The target was MLP-like protein 328 (MLP328) from Arabidopsis thaliana: MATSGTYVTEVPLKGSAEKHYKRWRSENHLFPDAIGHHIQGVTIHDGEWDSHGAIKIWNYTCDGKPEVFKERREIDDENMAVTFRGLEGHVMEQLKVYDVIFQFIQKSPDDIICKITMIWEKQNDDMPEPSNYMKFVKSLAADMDDHVLKA

The starting antibody Fv, with VH and VL each numbered sequentially, was: VH: EVQLVQSGAEVKKPGSSVKVSCKASGGTFRSYAIGWVRQAPGQGLEWMGWIIPIFGTADYAQKFQGRVTITADESTTTAYMELSGLTSDDTAVYYCARYGDYFYGMDVWGQGTTVTVSS VL: EIVLTQSPDFQSVTPKEKVTITCRASQSIGSYLHWYQQKPDQPPKLLIKYASQSFSGVPSRFSGSGSGTDFTLTINGLEAEDAGTYYCHQSSRLPYTFGPGTKVDIK

Predicted starting complex, target first:
Amino acid sequence: MATSGTYVTEVPLKGSAEKHYKRWRSENHLFPDAIGHHIQGVTIHDGEWDSHGAIKIWNYTCDGKPEVFKERREIDDENMAVTFRGLEGHVMEQLKVYDVIFQFIQKSPDDIICKITMIWEKQNDDMPEPSNYMKFVKSLAADMDDHVLKA
Amino acid sequence: EVQLVQSGAEVKKPGSSVKVSCKASGGTFRSYAIGWVRQAPGQGLEWMGWIIPIFGTADYAQKFQGRVTITADESTTTAYMELSGLTSDDTAVYYCARYGDYFYGMDVWGQGTTVTVSS
Amino acid sequence: EIVLTQSPDFQSVTPKEKVTITCRASQSIGSYLHWYQQKPDQPPKLLIKYASQSFSGVPSRFSGSGSGTDFTLTINGLEAEDAGTYYCHQSSRLPYTFGPGTKVDIK
Repeated sequence: MATSGTYVTEVPLKGSAEKHYKRWRSENHLFPDAIGHHIQGVTIHDGEWDSHGAIKIWNYTCDGKPEVFKERREIDDENMAVTFRGLEGHVMEQLKVYDVIFQFIQKSPDDIICKITMIWEKQNDDMPEPSNYMKFVKSLAADMDDHVLKA
Repeated sequence: EVQLVQSGAEVKKPGSSVKVSCKASGGTFRSYAIGWVRQAPGQGLEWMGWIIPIFGTADYAQKFQGRVTITADESTTTAYMELSGLTSDDTAVYYCARYGDYFYGMDVWGQGTTVTVSS
Repeated sequence: EIVLTQSPDFQSVTPKEKVTITCRASQSIGSYLHWYQQKPDQPPKLLIKYASQSFSGVPSRFSGSGSGTDFTLTINGLEAEDAGTYYCHQSSRLPYTFGPGTKVDIK
């Protein structure tokens, strides 16, 4: 069983890569309104909503269980990618490394792909691989699609 | 459901410290924030700080930075607030309160702990 | 820190009339604004969360509205038991803050 790894998946979305990127890069405060069954709250710990290096705290429900998560984000405007680097939370009790990269790639005028890369390392050999967290972040991207189109 | 029970009233001398406990029962203690709010006589509510027990670290309002320490003990489901260097201006009722699953305000409040600082 | 202001400081209102309380934030807080009621010698009680969502068990006469920097709590048909002080509270950015309060009395 692997103690560390990288998961990669692609989620097909509609519309503009720039609008999807902006939502994830700068507008996390809109997540509870848009996908409130997944994300119940987001608050600023340090920085601003749109700052590289900002620290935010998330309250979410994964597999029917409420969790809390603190992350520092990195912004890569050239590639329309945002990285969420795990600092604290339920997921960090399972993993000592948890970095999730969301990249938005325009494929045609109305079709985009959200490429999700999850870089992880278990706290110890007894911990499960984070496949349920990968499923969770995929569902966030998929469910946000309609709300970005309407904005 | 979730209940917060605080330690009893205290009378303190200037320059001393006070440590107020907040025992939580019900729910999942480690998954929500415990905030601390005080209210001086005839005054409004003042947010002092909070802790999310699973993080093990606290955040404080600037006014109290350096004088307040907020901690949590998951094994006893108890949060603590310690305020040092007391003056008469610290005479107040001190509340603990829970931020529920959504960080959408404090939905459960302790009964309050009166701290009187007098010479 | 985000400063919240409230208006008015005090209202004396005839029963069954409408009460309007405003809260203004020093910068945009989206909908991360919550309202509390505090009666004398009691802890505060959550009334409205996330600008407009009624908390469980709160009478329907209480409603909230607004987003960004301007928020309103409305009591539509004031009852005697509603006398007390009302506070707004933001959770958009740490450290969190309260408004100064609005006292509501029965005339």

All structures and mutation effects described here were inferred from computational predictions, not measured.

In the VH F103Y mutant, predicted recognition of the target was about equal to that of the starting design, which remained the running best. Phe103, in CDR-H3, had rested against target Ile57, Trp58 and Asn59. The more polar tyrosine lay against target Pro32 instead and made a backbone hydrogen bond with Gln40. VH Tyr104 and VL Tyr50 lost their hydrogen bonds to the target, so gains and losses may have cancelled.

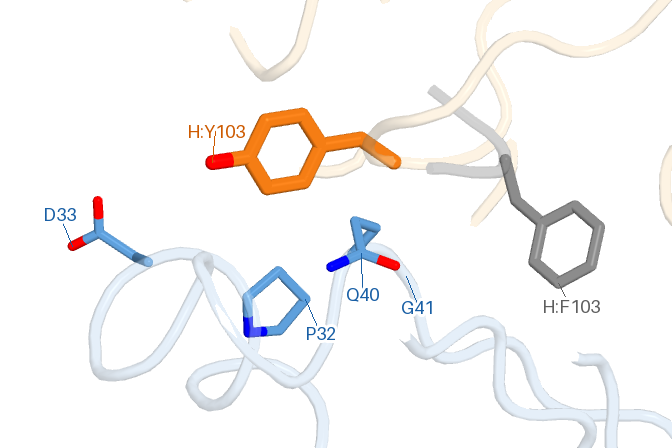
VH F103Y, with the old binder overlaid on the new pose, the old side chain gray, the new one orange, and target Pro32, Asp33, Gln40 and Gly41 blue. Dashes in these pictures mark polar contacts in a single prediction; only those that persist from model to model count as bonds in the text.

Think of VH F103W as a neutral mutation for predicted binding; it was not kept. Tryptophan retained the phenylalanine's contacts and extended to target Thr43 and Val68, while neighbouring VH Tyr104 let go of target Gln40. Covering more of the target's strands with a larger ring brought no evident benefit.

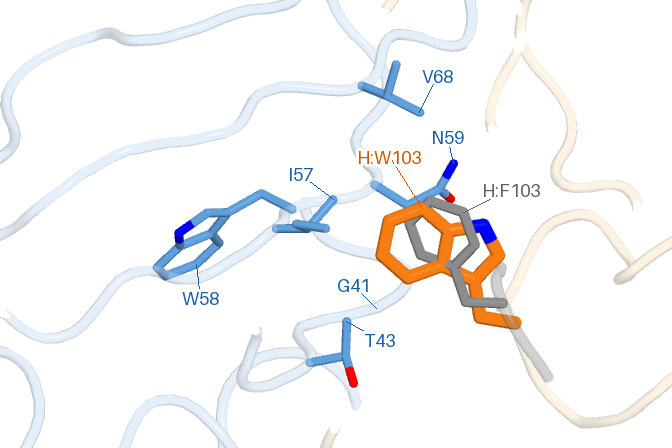
VH F103W beside target Thr43, Ile57, Trp58, Asn59 and Val68.

When VH D59H was introduced, the verdict for predicted binding was severe impairment, and Asp59 stayed. This CDR-H2 aspartate had hydrogen-bonded to target His45. Histidine also made that bond and pressed against the target ring, and changes elsewhere were modest, so the contacts did not explain the size of the drop. Possibly a compact, negatively charged group suited His45 much better than another imidazole.

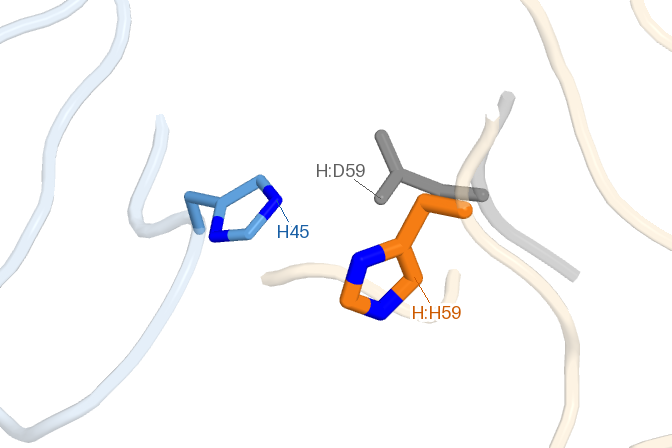
VH D59H beside target His45.

The thing to know about VH S31T is that it slightly strengthened the modelled interaction with the target. Ser31, in CDR-H1, had hydrogen-bonded to target His90. Threonine preserved the bond and also nestled against the histidine, suggesting that its extra methyl group added useful contact without displacing the hydroxyl. This mutant became the running best.

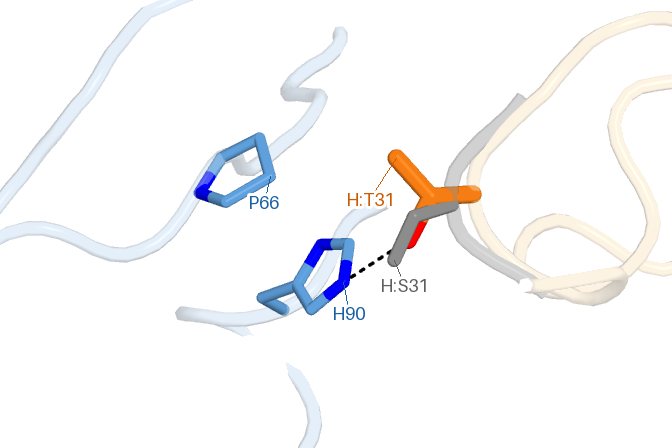
VH S31T beside target Pro66 and His90.

Next came VH Y32I. Predicted affinity for the target was roughly maintained, and the mutation was not adopted. The CDR-H1 tyrosine had only grazed target Pro66, and isoleucine made no lasting contact. VH Tyr102 shifted from target Gln40 to Asn59 and Val68, while VH Thr31 and VL Tyr32 lost hydrogen bonds to the target. The ring at VH position 32 appeared to contribute little directly.

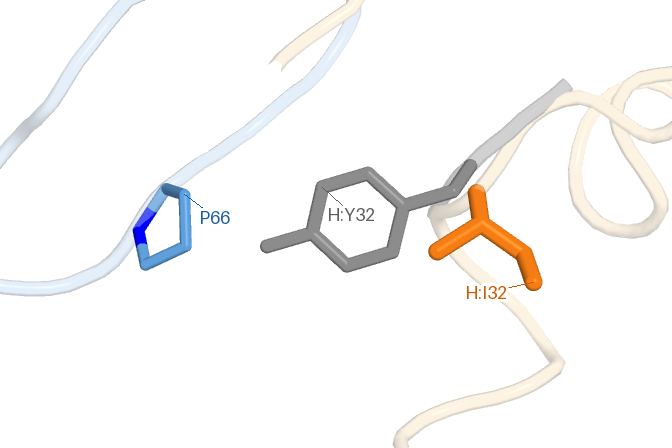
VH Y32I with target Pro66.

In the mutant combining VH T31S, Y99F and F103W, predicted recognition was poorer than in the running best, and none of the three was kept. Serine retained the hydrogen bond to target His90 but gave up threonine's packing. Trp103 added target Val42 and Trp58 to the phenylalanine's contacts, and position 99 had no persistent contact with either ring. Reversing S31T probably cost a little, and the Tyr99 hydroxyl may have supported CDR-H3, but the effects could not be separated.

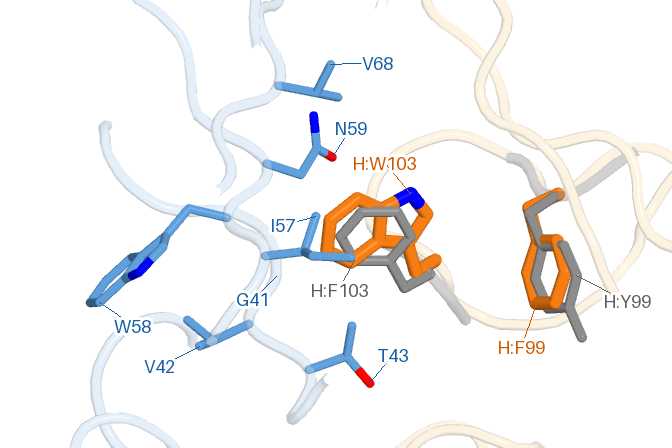
VH F103W and Y99F with target Gly41, Val42, Thr43, Ile57, Trp58 and Asn59.

VH Y104W together with VL S31K amounted to an upgrade to predicted binding, and both entered the running best. In CDR-H3, tryptophan kept the tyrosine's hydrogen bond to the target Gln40 backbone and added contact with Pro32. In CDR-L1, where serine had not engaged the target, lysine formed a salt bridge with target Asp33. A broad ring against proline and a long cation beside a carboxylate were both plausible sources of the gain, but neither was tested alone.

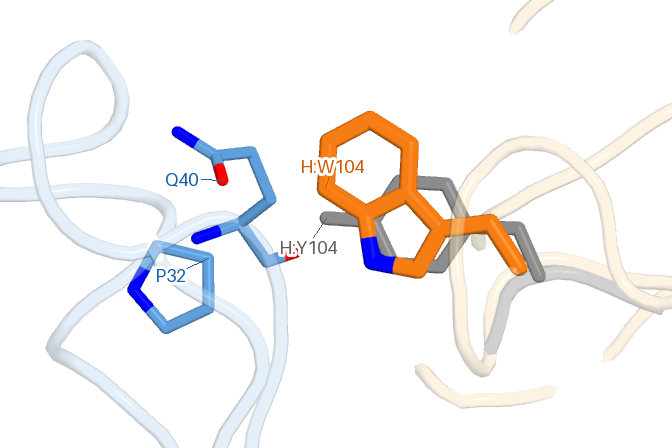
VH Y104W beside target Pro32 and Gln40.

When VH D101P and F103R were introduced, the verdict for predicted binding was essentially no change, so the running best stood. Pro101 brushed the target where aspartate had made no regular contact. Arg103 left the strand surface that phenylalanine had covered, hydrogen-bonding to the backbone of target Pro32 and Gln40 and forming a salt bridge with Asp33. VH Trp104 picked up target Thr43 and Ile57, which may have compensated for the missing ring.

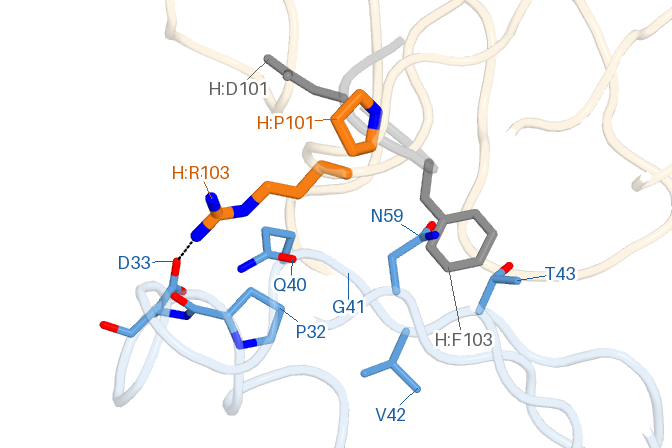
VH F103R and D101P with target Pro32, Asp33, Gln40, Gly41 and Asn59.

The thing to know about VL L94M is that it weakened the computed interaction, so leucine was retained. Both residues paired their CDR-L3 backbone with that of target Ile44, but only leucine lay against His45. Packing was also lost between VL Tyr96 and target Thr43, VH Ile52 and target Ile57, and VH Phe55 and target Phe69. Branched leucine may have seated this region more firmly than flexible methionine.

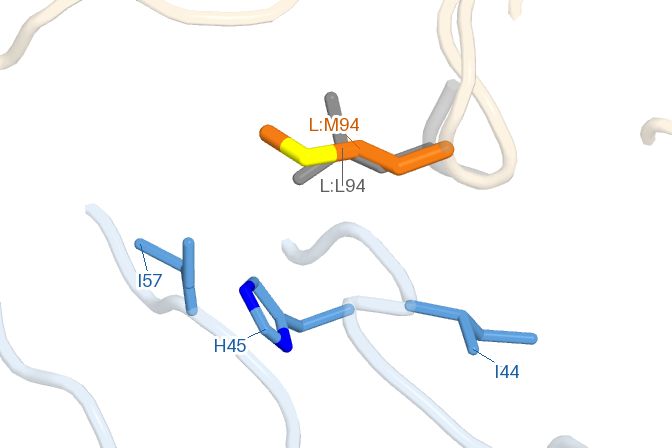
VL L94M with target Ile44, His45 and Ile57.

VH D101P was then paired with VL G30Y. Predicted affinity held about level, and the running best was unchanged. In place of a CDR-L1 glycine that had stayed clear of the target, tyrosine lay along target His29 and Leu30 and hydrogen-bonded to Asp33. The Pro101 backbone bonded to target Asn59, but VH Tyr102 lost contact with that residue and VH Phe103 with target Val42. The new contacts brought no clear net gain.

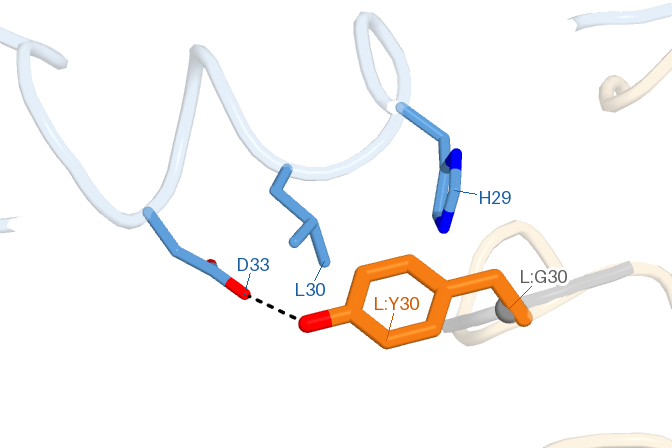
VL G30Y beside target His29, Leu30 and Asp33.

In the mutant with VH F103R alone, predicted recognition was on a par with the running best, which was retained. Arginine again gave up the phenylalanine's packing and hydrogen-bonded to the backbone of target Pro32 and Gln40, this time without a salt bridge. VH Trp104 moved onto target Gly41, Val42 and Thr43, supporting the idea that a ring at either CDR-H3 position could cover this strand.

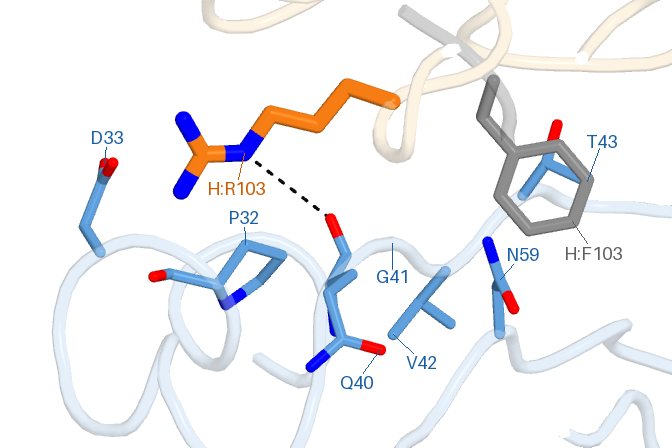
VH F103R with target Pro32, Gln40, Gly41, Val42 and Thr43.

Think of VH T28E and F103R plus VL G30Y as a slight upgrade to predicted binding; all three were carried forward. Arg103 traded the phenylalanine's strand packing for contact with target Pro32 and a hydrogen bond to the Gln40 backbone. Tyr30, unlike glycine, reached target His29, Leu30 and Asp33, hydrogen-bonding to the aspartate. Neither threonine nor glutamate at position 28, in CDR-H1, engaged the target. F103R had been neutral alone and G30Y neutral alongside D101P, so the small gain could not be assigned to one mutation.

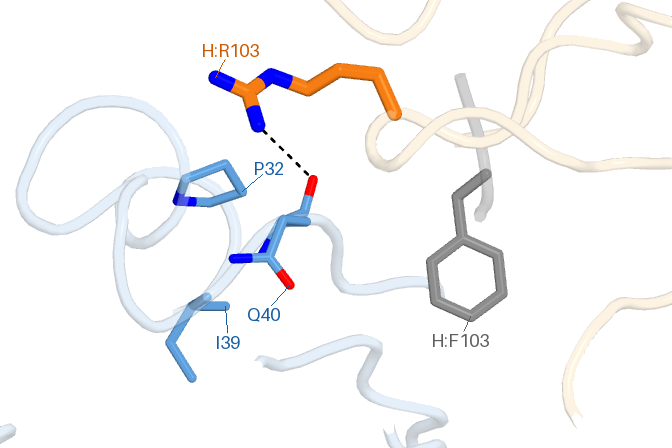
VH F103R with target Pro32, Ile39 and Gln40, the old binder overlaid on the new pose.

With VH Y102N introduced, the verdict for modelled binding was little change, and tyrosine stayed. Its ring had leaned on target Gln40, which the smaller asparagine only skimmed. VH Arg103 swung from target Pro32 and Gln40 to Asn59, Pro66 and the Glu67 backbone. This stretch of CDR-H3 seemed able to adopt several comparable arrangements.

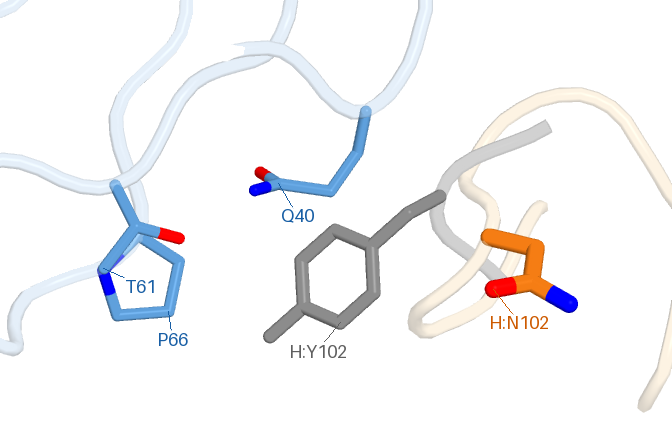
VH Y102N with target Gln40, Thr61 and Pro66.

The main point about VH I54R with VL S91Y and R93I is that together they weakened the predicted interaction, and they were dropped. In CDR-H2, Ile54 had rested on target His90 and Glu93; arginine instead bonded to the Gly89 backbone and formed a salt bridge with Glu93. In CDR-L3, Tyr91 kept serine's backbone hydrogen bond to target Thr43. Ile93 still touched target Ile44 but lost arginine's salt bridge with Glu48 and hydrogen bond to the Gly47 backbone. Losing these polar links was a plausible cause, though no mutant isolated it.

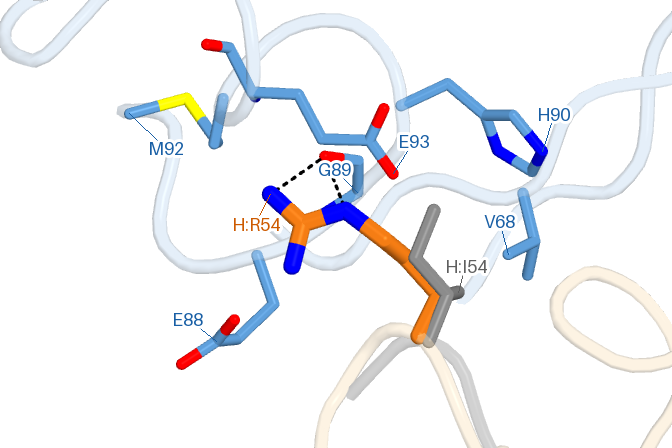
VH I54R with target Glu88, Gly89, His90 and Glu93.

The best design overall carried VH T28E, S31T, F103R and Y104W with VL G30Y and S31K. It was predicted to bind far better than the starting design, with a confidently modelled interface: VH: EVQLVQSGAEVKKPGSSVKVSCKASGGEFRTYAIGWVRQAPGQGLEWMGWIIPIFGTADYAQKFQGRVTITADESTTTAYMELSGLTSDDTAVYYCARYGDYRWGMDVWGQGTTVTVSS VL: EIVLTQSPDFQSVTPKEKVTITCRASQSIYKYLHWYQQKPDQPPKLLIKYASQSFSGVPSRFSGSGSGTDFTLTINGLEAEDAGTYYCHQSSRLPYTFGPGTKVDIK

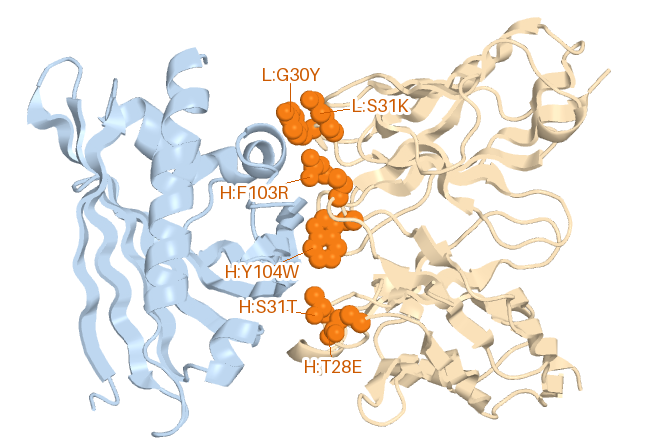
The final complex, with the target pale blue, the binder pale orange and the side chains that differ from the start as orange spheres.

Overall, the predictions favored a binder that covered the target's strands and engaged the helical residues beside them. Around target His29 to Asp33, the favored arrangement was tyrosines at VL 30, 32 and 50 with a lysine at VL 31. The surface at target Gly41, Thr43, Ile57 and Asn59 suited an aromatic ring from CDR-H3, finally VH Trp104. Near target His90 and Glu93, threonine was slightly preferred to serine at VH 31. The salt bridge from VH Arg30 to target Glu93 and the hydrophobic contacts of VH Ile52 and Phe55 around target Val68 also carried the modelled interface, although those positions were never varied.

The predictions favored most caution opposite target Ile44 to Glu48, where CDR-L3 paired with the target backbone. That meant keeping aspartate at VH 59, leucine at VL 94 and probably arginine at VL 93. They argued against VH D59H above all, then VL L94M, VH I54R combined with VL S91Y and R93I, and VH T31S combined with Y99F and F103W. VH 32 and 101 to 103 tolerated the other substitutions tried, but extra contacts there did not by themselves improve predicted binding.